The target is elongation factor 1-beta from a Candidatus Bathyarchaeota archaeon.

Target sequence: MPAMRRSNYLAMRKMPRLRPTLQMSKVRLHRTIEKIQLTKVLVSIKIFPSDTTTDMNVLKDKVRKTLEGKASIYKYEEEPVAFGLVALIAHVLVPEEVQGRMDEVEDLLKQTDGVSEVQVMVSRRIA

Starting minibinder: MDELVRYFLREFRELKRRGLMSPRRARRYGESSARLMLRIYRAAGMPEEERRRILREFLREFRRI

The predicted pose of the binder on its target:
């Protein structure tokens, strides 16, 4: 049952309690719809290459392979940092219901060949 | 203020101002920023004392945010 997780419901969200009113019926329906529609989190992850000579296309391919089956890549951006270093920003969709997935994604990217550091910048829930 | 210090503090300040930075994420951000700065400066041949000075400057300012 750990699928309940408090349940996919419990740790970060409160389960509605039974309420015998018209308000309860409508609130429960809305919460059900929102939960179904909010299965992904959009996360912006800044990935710092190990050196300034990193081919960004090679790095993107490594990131894609690293995240296969764990998160979907929505978009990439490149951001100059300093001293010729360019950071790769990956905007990824992470399944909310998988416990610890975001931490897993961060750790996997940090262990990726050619990556020196990873910083999780922004997250928000989306449908 | 050092260019990398300014780079990391500016972004952190903005994210925290918007409520997008939990205490745990803030600690991780500060730690990763410090490691990256030291890595970059060491590769550039910066003397150890100067690297320490810059790290102290970063941590001092970071804690104020």
């Amino acid at each position: 049952m750990p699928a309940m997780r408090r349940s996919n419901y419990l740790a970060m969200r409160k389960m509605p309690r039974l309420r015998p009113t018209l308000q309860m019926s409508k609130v429960r329906l809305h919460r059900t719809i929102e939960k179904i529609q909010l299965t992904k989190v959009l996360v912006s992850i800044k990935i710092f290459p190990s050196d300034t000579t990193t081919d960004m296309n090679v790095l993107k391919d490594k990131v894609r392979k690293t995240l296969e089956g764990k998160a979907s890549i929505y978009k990439y951006e490149e951001e100059p940092v300093a001293f010729g270093l360019v950071a790769l920003i990956a905007h990824v969709l992470v399944p909310e219901e998988v416990q610890g997935r975001m931490d897993e994604v961060e750790d996997l990217l940090k262990q990726t060949d050619g990556v020196s550091e990873v910083q999780v910048m922004v997250s928000r829930r989306i449908a | 203020m050092d260019e990398l210090v300014r780079y990391f503090l500016r972004e952190f300040r903005e994210l925290k101002r918007r409520g997008l930075m939990s205490p745990r994420r803030a600690r991780r951000y500060g730690e990763s920023s410090a490691r990256l700065m030291l890595r970059i400066y060491r590769a550039a041949g910066m003397p150890e004392e100067e690297r320490r000075r810059i790290l102290r400057e970063f941590l001092r300012e970071f804690r104020r945010i």

Nothing here was measured: all structures and outcomes are computed predictions.

## Step 1: Positions 4, 32 and 39

The binder changes L to I at position 4, S to N at 32 and R to L at 39. L4 rests on the target's A82 and F83, S32 hydrogen-bonds to its Q119, and R39 meets its S116. The predicted interaction is far weaker than that of the incumbent, the best design so far. No reliable complex emerges, and no single mutation can be blamed.

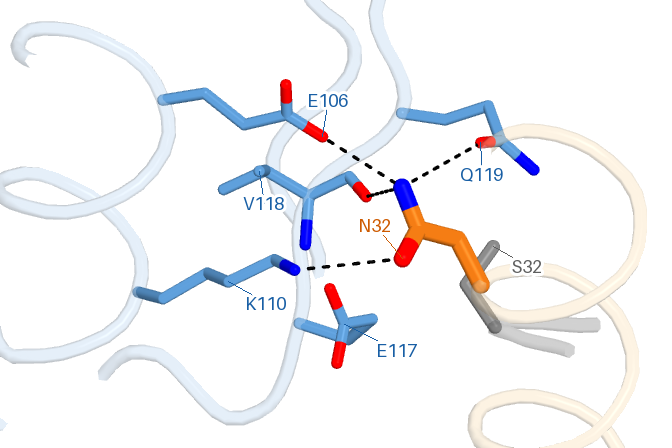
S to N at 32 near target E117 and Q119, with the old side chain gray, the new orange and target residues blue. In every panel, a dashed line is a polar contact in that particular model; a bond that most other predictions lack is treated as absent in the text.

## Step 2: Positions 8, 25 and 36

Next come F to Y at 8, R to M at 25 and L to Q at 36. F8 and L36 share the target's F48, L36 also reaches its E117, and R25 meets its V120. The predicted effect on binding is strongly negative, with placement uncertain. Polar groups may suit the F48 patch poorly.

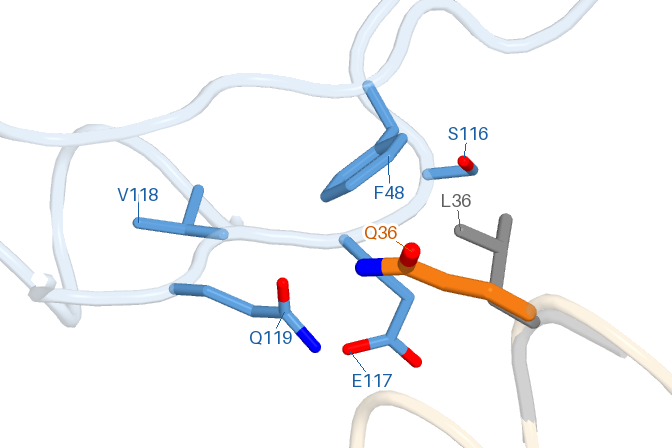
L to Q at 36, overlaid on the earlier pose near target F48 and E117.

## Step 3: Positions 4, 11 and 32

This step combines L to N at 4, E to R at 11 and S to E at 32. The originals touch target A82 and F83, K46 and M121, and Q119, respectively. The binder is predicted to bind far less readily and finds no dependable position. Reversing E11's charge could turn its salt bridge with K46 into repulsion.

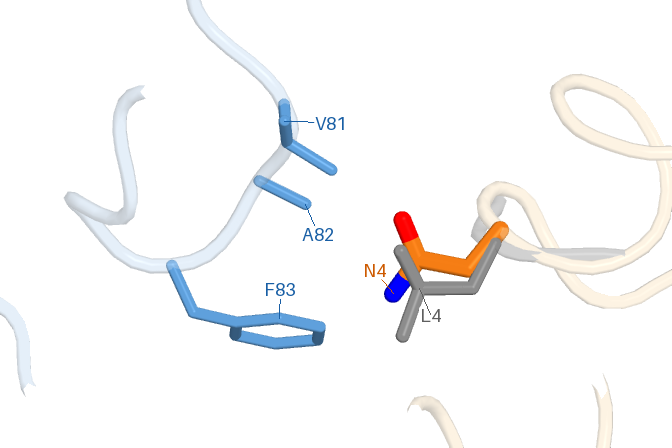
L to N at 4, overlaid on the earlier pose near target A82 and F83.

## Step 4: Position 41

Y to D at 41 replaces a helix 2 ring lying against target F83. The variant ranks far below the incumbent for predicted binding, without a credible docking. A short, charged side chain probably suits this oily spot poorly, though it could also unsettle the helix.

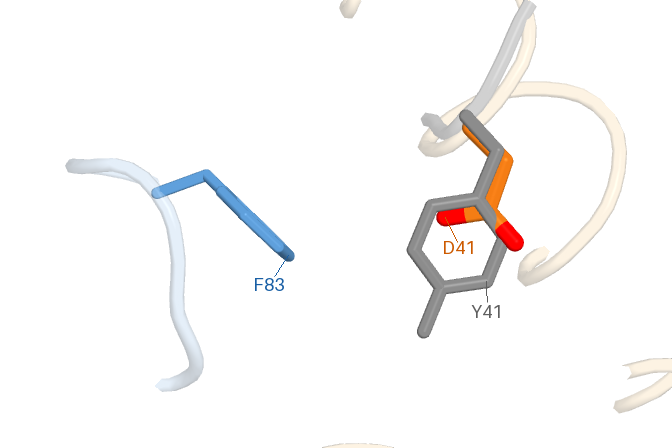
Y to D at 41, overlaid on the earlier pose near target F83.

## Step 5: Positions 2, 11, 29 and 51

The mutations are D to S at 2, E to Q at 11, Y to N at 29 and R to Y at 51. E11 pairs with target K46 and Y29 covers target Q119 and M121, while the others make no lasting contact. The modelled interaction loses much of its strength, and the pose is unresolved. Losing the charge pair or the ring could be responsible.

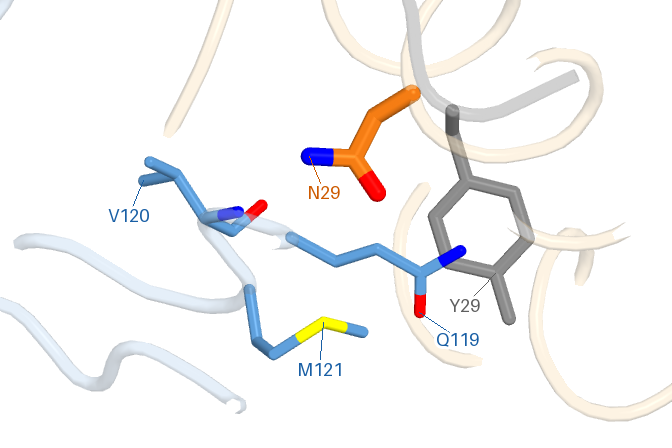
Y to N at 29, overlaid on the earlier pose near target Q119 and M121.

## Step 6: Positions 20, 35 and 36

Here we have L to M at 20, R to Q at 35 and L to S at 36. On the target, L20 touches V122, R35 salt-bridges E117 near the like-charged K110, and L36 contacts F48 and E117. The computed effect is sharply negative, leaving no trustworthy complex. Easing repulsion from K110 may not repay the lost salt bridge and nonpolar bulk.

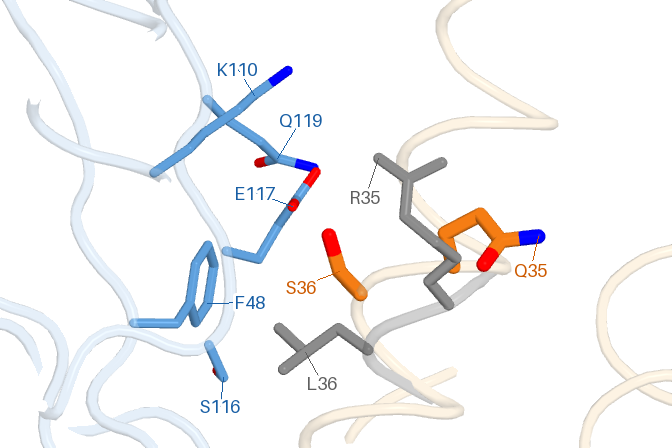
L to S at 36 and R to Q at 35 near target F48, K110 and E117.

## Step 7: Position 3

E to L at 3 alters a helix 1 residue that grazes target V81 and A82. The binder is now predicted to bind more readily, and this variant becomes the incumbent. L3 only brushes A82, so contacts don't explain the gain. Removing a charge beside a nonpolar patch might help.

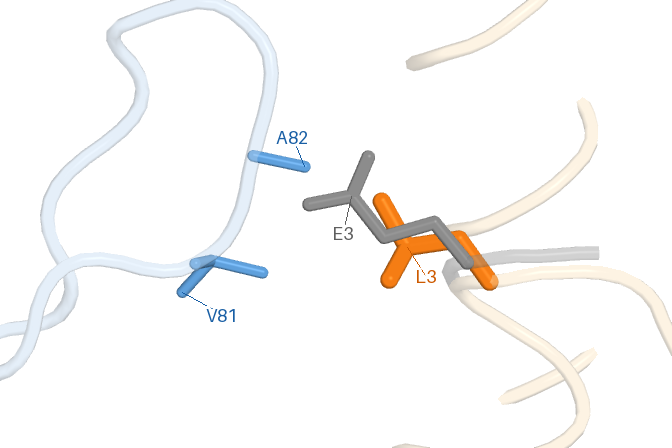
E to L at 3 near target V81 and A82.

## Step 8: Positions 20, 43 and 54

The changes are L to E at 20, A to L at 43 and I to N at 54. Only L20, in a loop, has a steady target partner, V122. The variant ranks above the incumbent for predicted binding, and all three mutations carry forward.

L43 reaches target D51, E20 skims target S123, and N54 stays uninvolved. The binder's S32 gains a hydrogen bond to target E117, while its R24 loses a salt bridge to target D103. Helix 2's longer reach may help, but no mutation is tested alone.

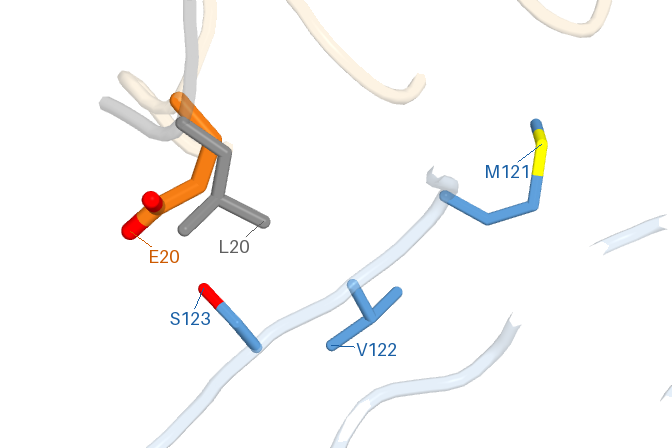
L to E at 20 near target V122 and S123.

## Step 9: Positions 4, 7, 28 and 32

This variant has L to F at 4, Y to W at 7, R to K at 28 and S to D at 32. On the target, L4 grazes V81 and A82, Y7 hydrogen-bonds to K46 and E79, R28 pairs with E106, and S32 bonds to E117 and Q119. The predicted interaction weakens greatly, with no convincing pose. Tryptophan lacks tyrosine's hydroxyl, and aspartate may repel E117.

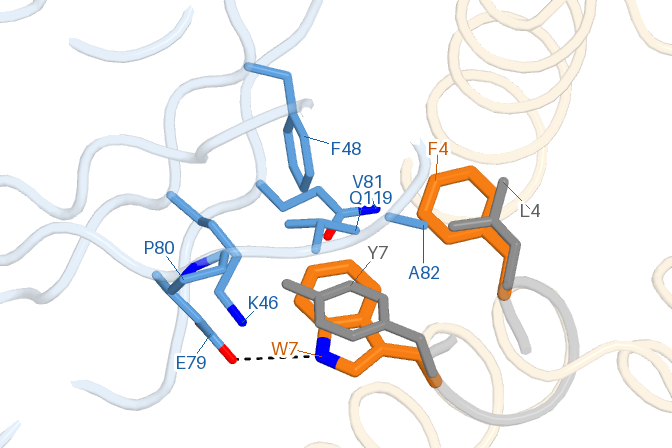
Y to W at 7 and L to F at 4 near target K46, E79 and A82.

## Step 10: Positions 7, 15 and 32

Now come Y to K at 7, L to V at 15 and S to Y at 32. Y7 bonds to target K46 and E79, L15 leans on target M121, and S32 bonds to target E117 and Q119. The expected effect on binding is heavily negative, and docking is uncertain. Every replacement tried for S32 is larger, so crowding is plausible, though other mutations always accompany it.

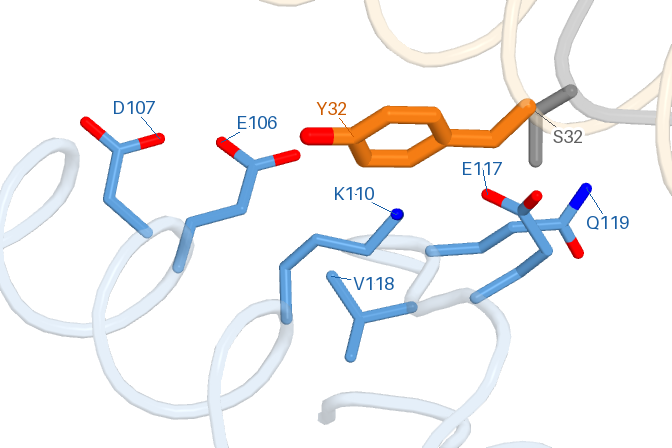
S to Y at 32 near target E117 and Q119.

## Step 11: Position 3

L to P at 3 replaces a residue with no persistent target contact. The binder is predicted to bind about as before, so the incumbent stays. P3 and L4 both settle against target A82 and F83 without evident benefit. Proline is probably tolerated because a helix's first turn needs fewer backbone hydrogen-bond donors.

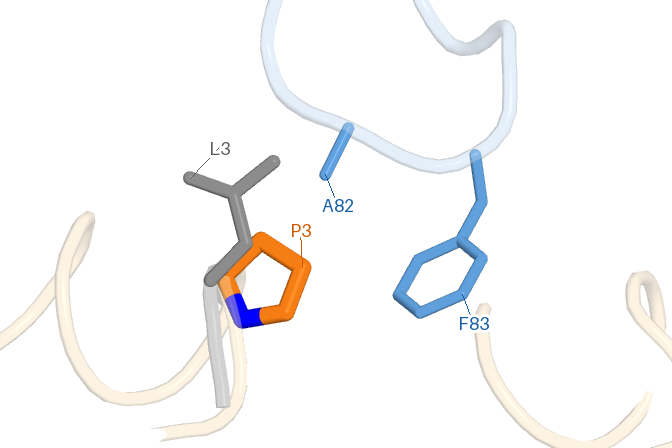
L to P at 3 near target A82 and F83.

## Step 12: Positions 8, 15 and 40

The binder takes F to P at 8, L to I at 15 and I to E at 40. These positions contact target F48, M121, and F83 and L85, respectively. Predicted binding ranks far below the incumbent's, and no reliable arrangement appears. Proline may break helix 1, while glutamate brings charge to a hydrophobic patch.

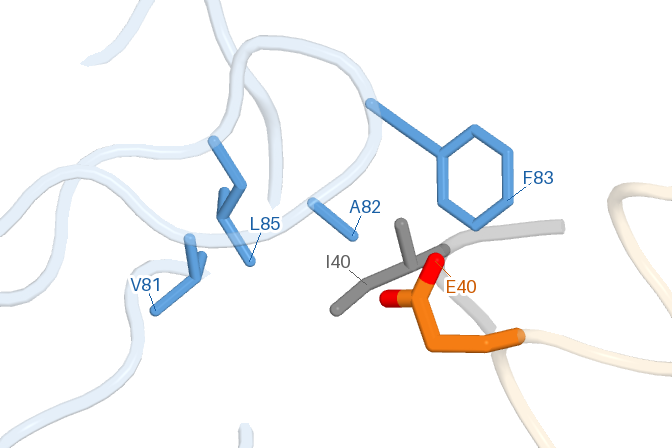
I to E at 40 near target F83 and L85.

## Step 13: Positions 4, 25, 39 and 43

This step makes L to V at 4, R to M at 25, R to V at 39 and L to T at 43. L4 grazes target V81 and A82, R25 and R39 hydrogen-bond to the target backbone at V120 and S50, and L43 meets target D51. The computed interaction is much weaker.

V4 reaches target F83, but M25 and V39 disengage and T43 only skims target T52. Nonpolar side chains cannot replace the arginines' hydrogen bonds, which likely contributes.

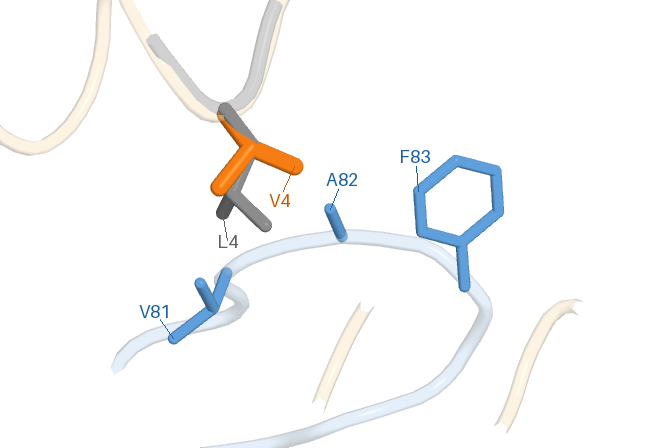
L to V at 4 near target A82 and F83.

## Step 14: Positions 15, 29 and 39

The mutations are L to W at 15, Y to Q at 29 and R to Q at 39. The originals touch target M121, Q119, and S50 and S116, respectively. The predicted effect on binding is negative.

On the target, W15 bonds to M121's backbone, Q29 still meets Q119, and Q39 bonds to S116 and the P49 and S50 backbone. The binder's E11 and L43 lose touch with target M121 and D51. With these mixed changes, contacts don't clearly explain the decline.

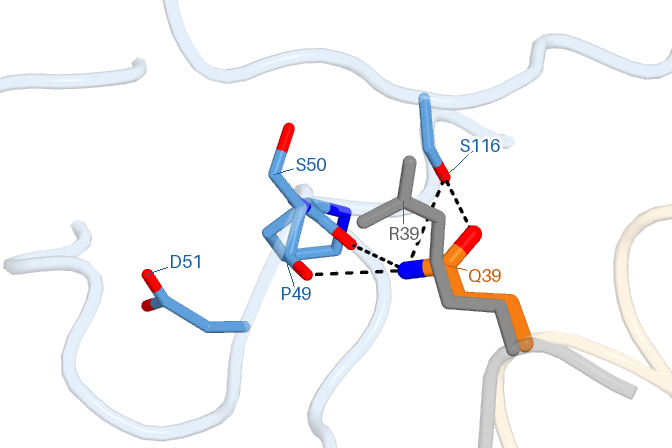
R to Q at 39 near target P49, S50 and S116.

## Step 15: Position 24

R to Y at 24 changes a helix 2 residue that no longer engages the target. The binder is expected to bind much as before, and the incumbent stays. Y24 makes no steady contact either, which probably explains the indifference.

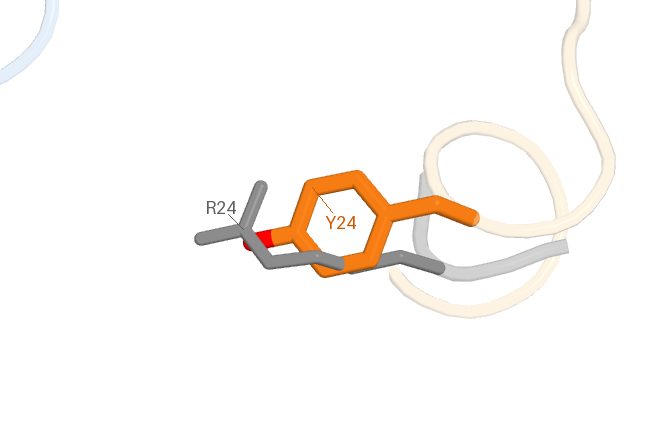
R to Y at 24, with no target residue close enough to draw.

## Step 16: Positions 3, 36, 40 and 44

Here the binder gets L to P at 3, L to I at 36, I to M at 40 and A to M at 44. L3 has no steady partner, L36 touches target F48 and E117, I40 target F83 and L85, and A44 target F83. The variant ranks higher for predicted binding and becomes the incumbent.

I36 keeps the same partners, M40 spans target T52 and L85, and P3 and M44 flank target F83, which the binder's Y41 leaves. Proline alone was neutral, suggesting that the helix 2 mutations contribute, perhaps through a better nonpolar fit.

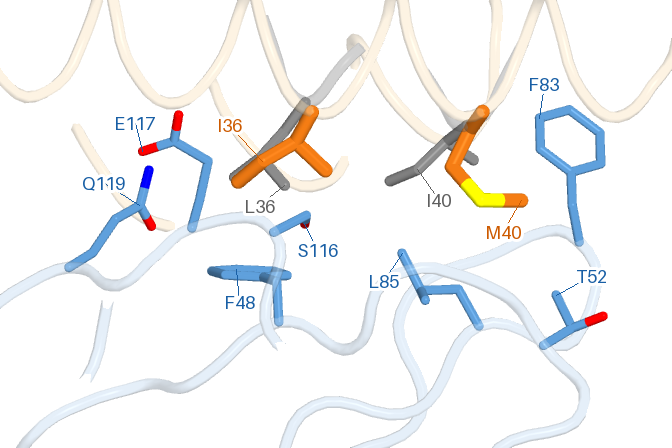
L to I at 36 and I to M at 40 near target F48, T52 and L85.

## Step 17: Position 36

I to S at 36 shrinks a side chain resting on target F48 and E117. The predicted interaction loses a great deal of strength against the incumbent. S36 hardly reaches either residue. This single mutation suggests the site needs hydrophobic bulk, consistent with the earlier glutamine and serine variants.

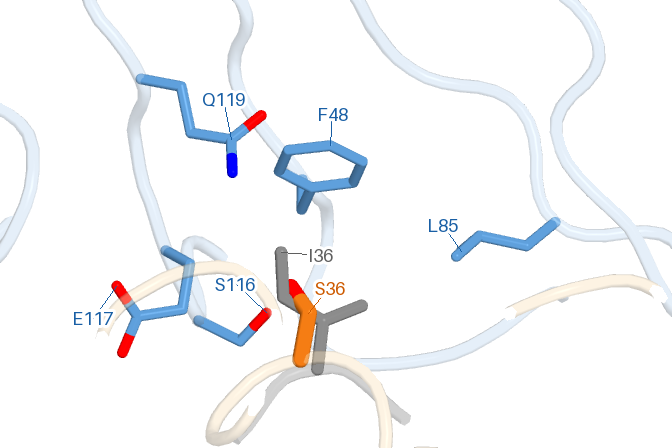
I to S at 36 near target F48 and E117.

## What this target wants

The best design comes from step 16 and combines the mutations kept in steps 7, 8 and 16. Its predicted binding is far better than the start's, with a confidently modelled interface.

Final sequence: MDPLVRYFLREFRELKRRGEMSPRRARRYGESSARIMLRMYRLMGMPEEERRRNLREFLREFRRI

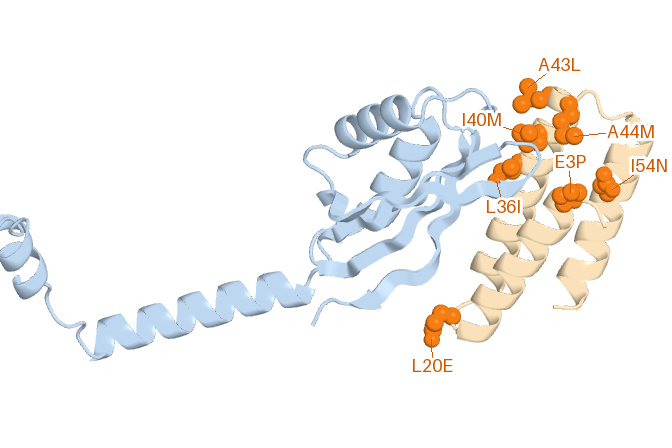
The final complex, with the target pale blue, the binder pale orange and side chains differing from the start as orange spheres.

The predictions favor nonpolar cover for the target's F48, F83 and L85. The clearest case is binder position 36, which suits leucine or isoleucine. The binder's P3, L4, F8, M40 and M44 complete this surface, with L15 against target M121 and L43 against target D51.

They also favor keeping the binder's polar partners, though the evidence comes from combined mutations: Y7 for target K46 and E79, E11 for target K46, a small S32 and a positive R35 for target E117, and hydrogen-bond donors at 25 and 39 for the target backbone.

The models argue against small or polar side chains at binder position 36 and aspartate at 41, and more tentatively against charge at 40, bulk at 32 and proline in mid-helix.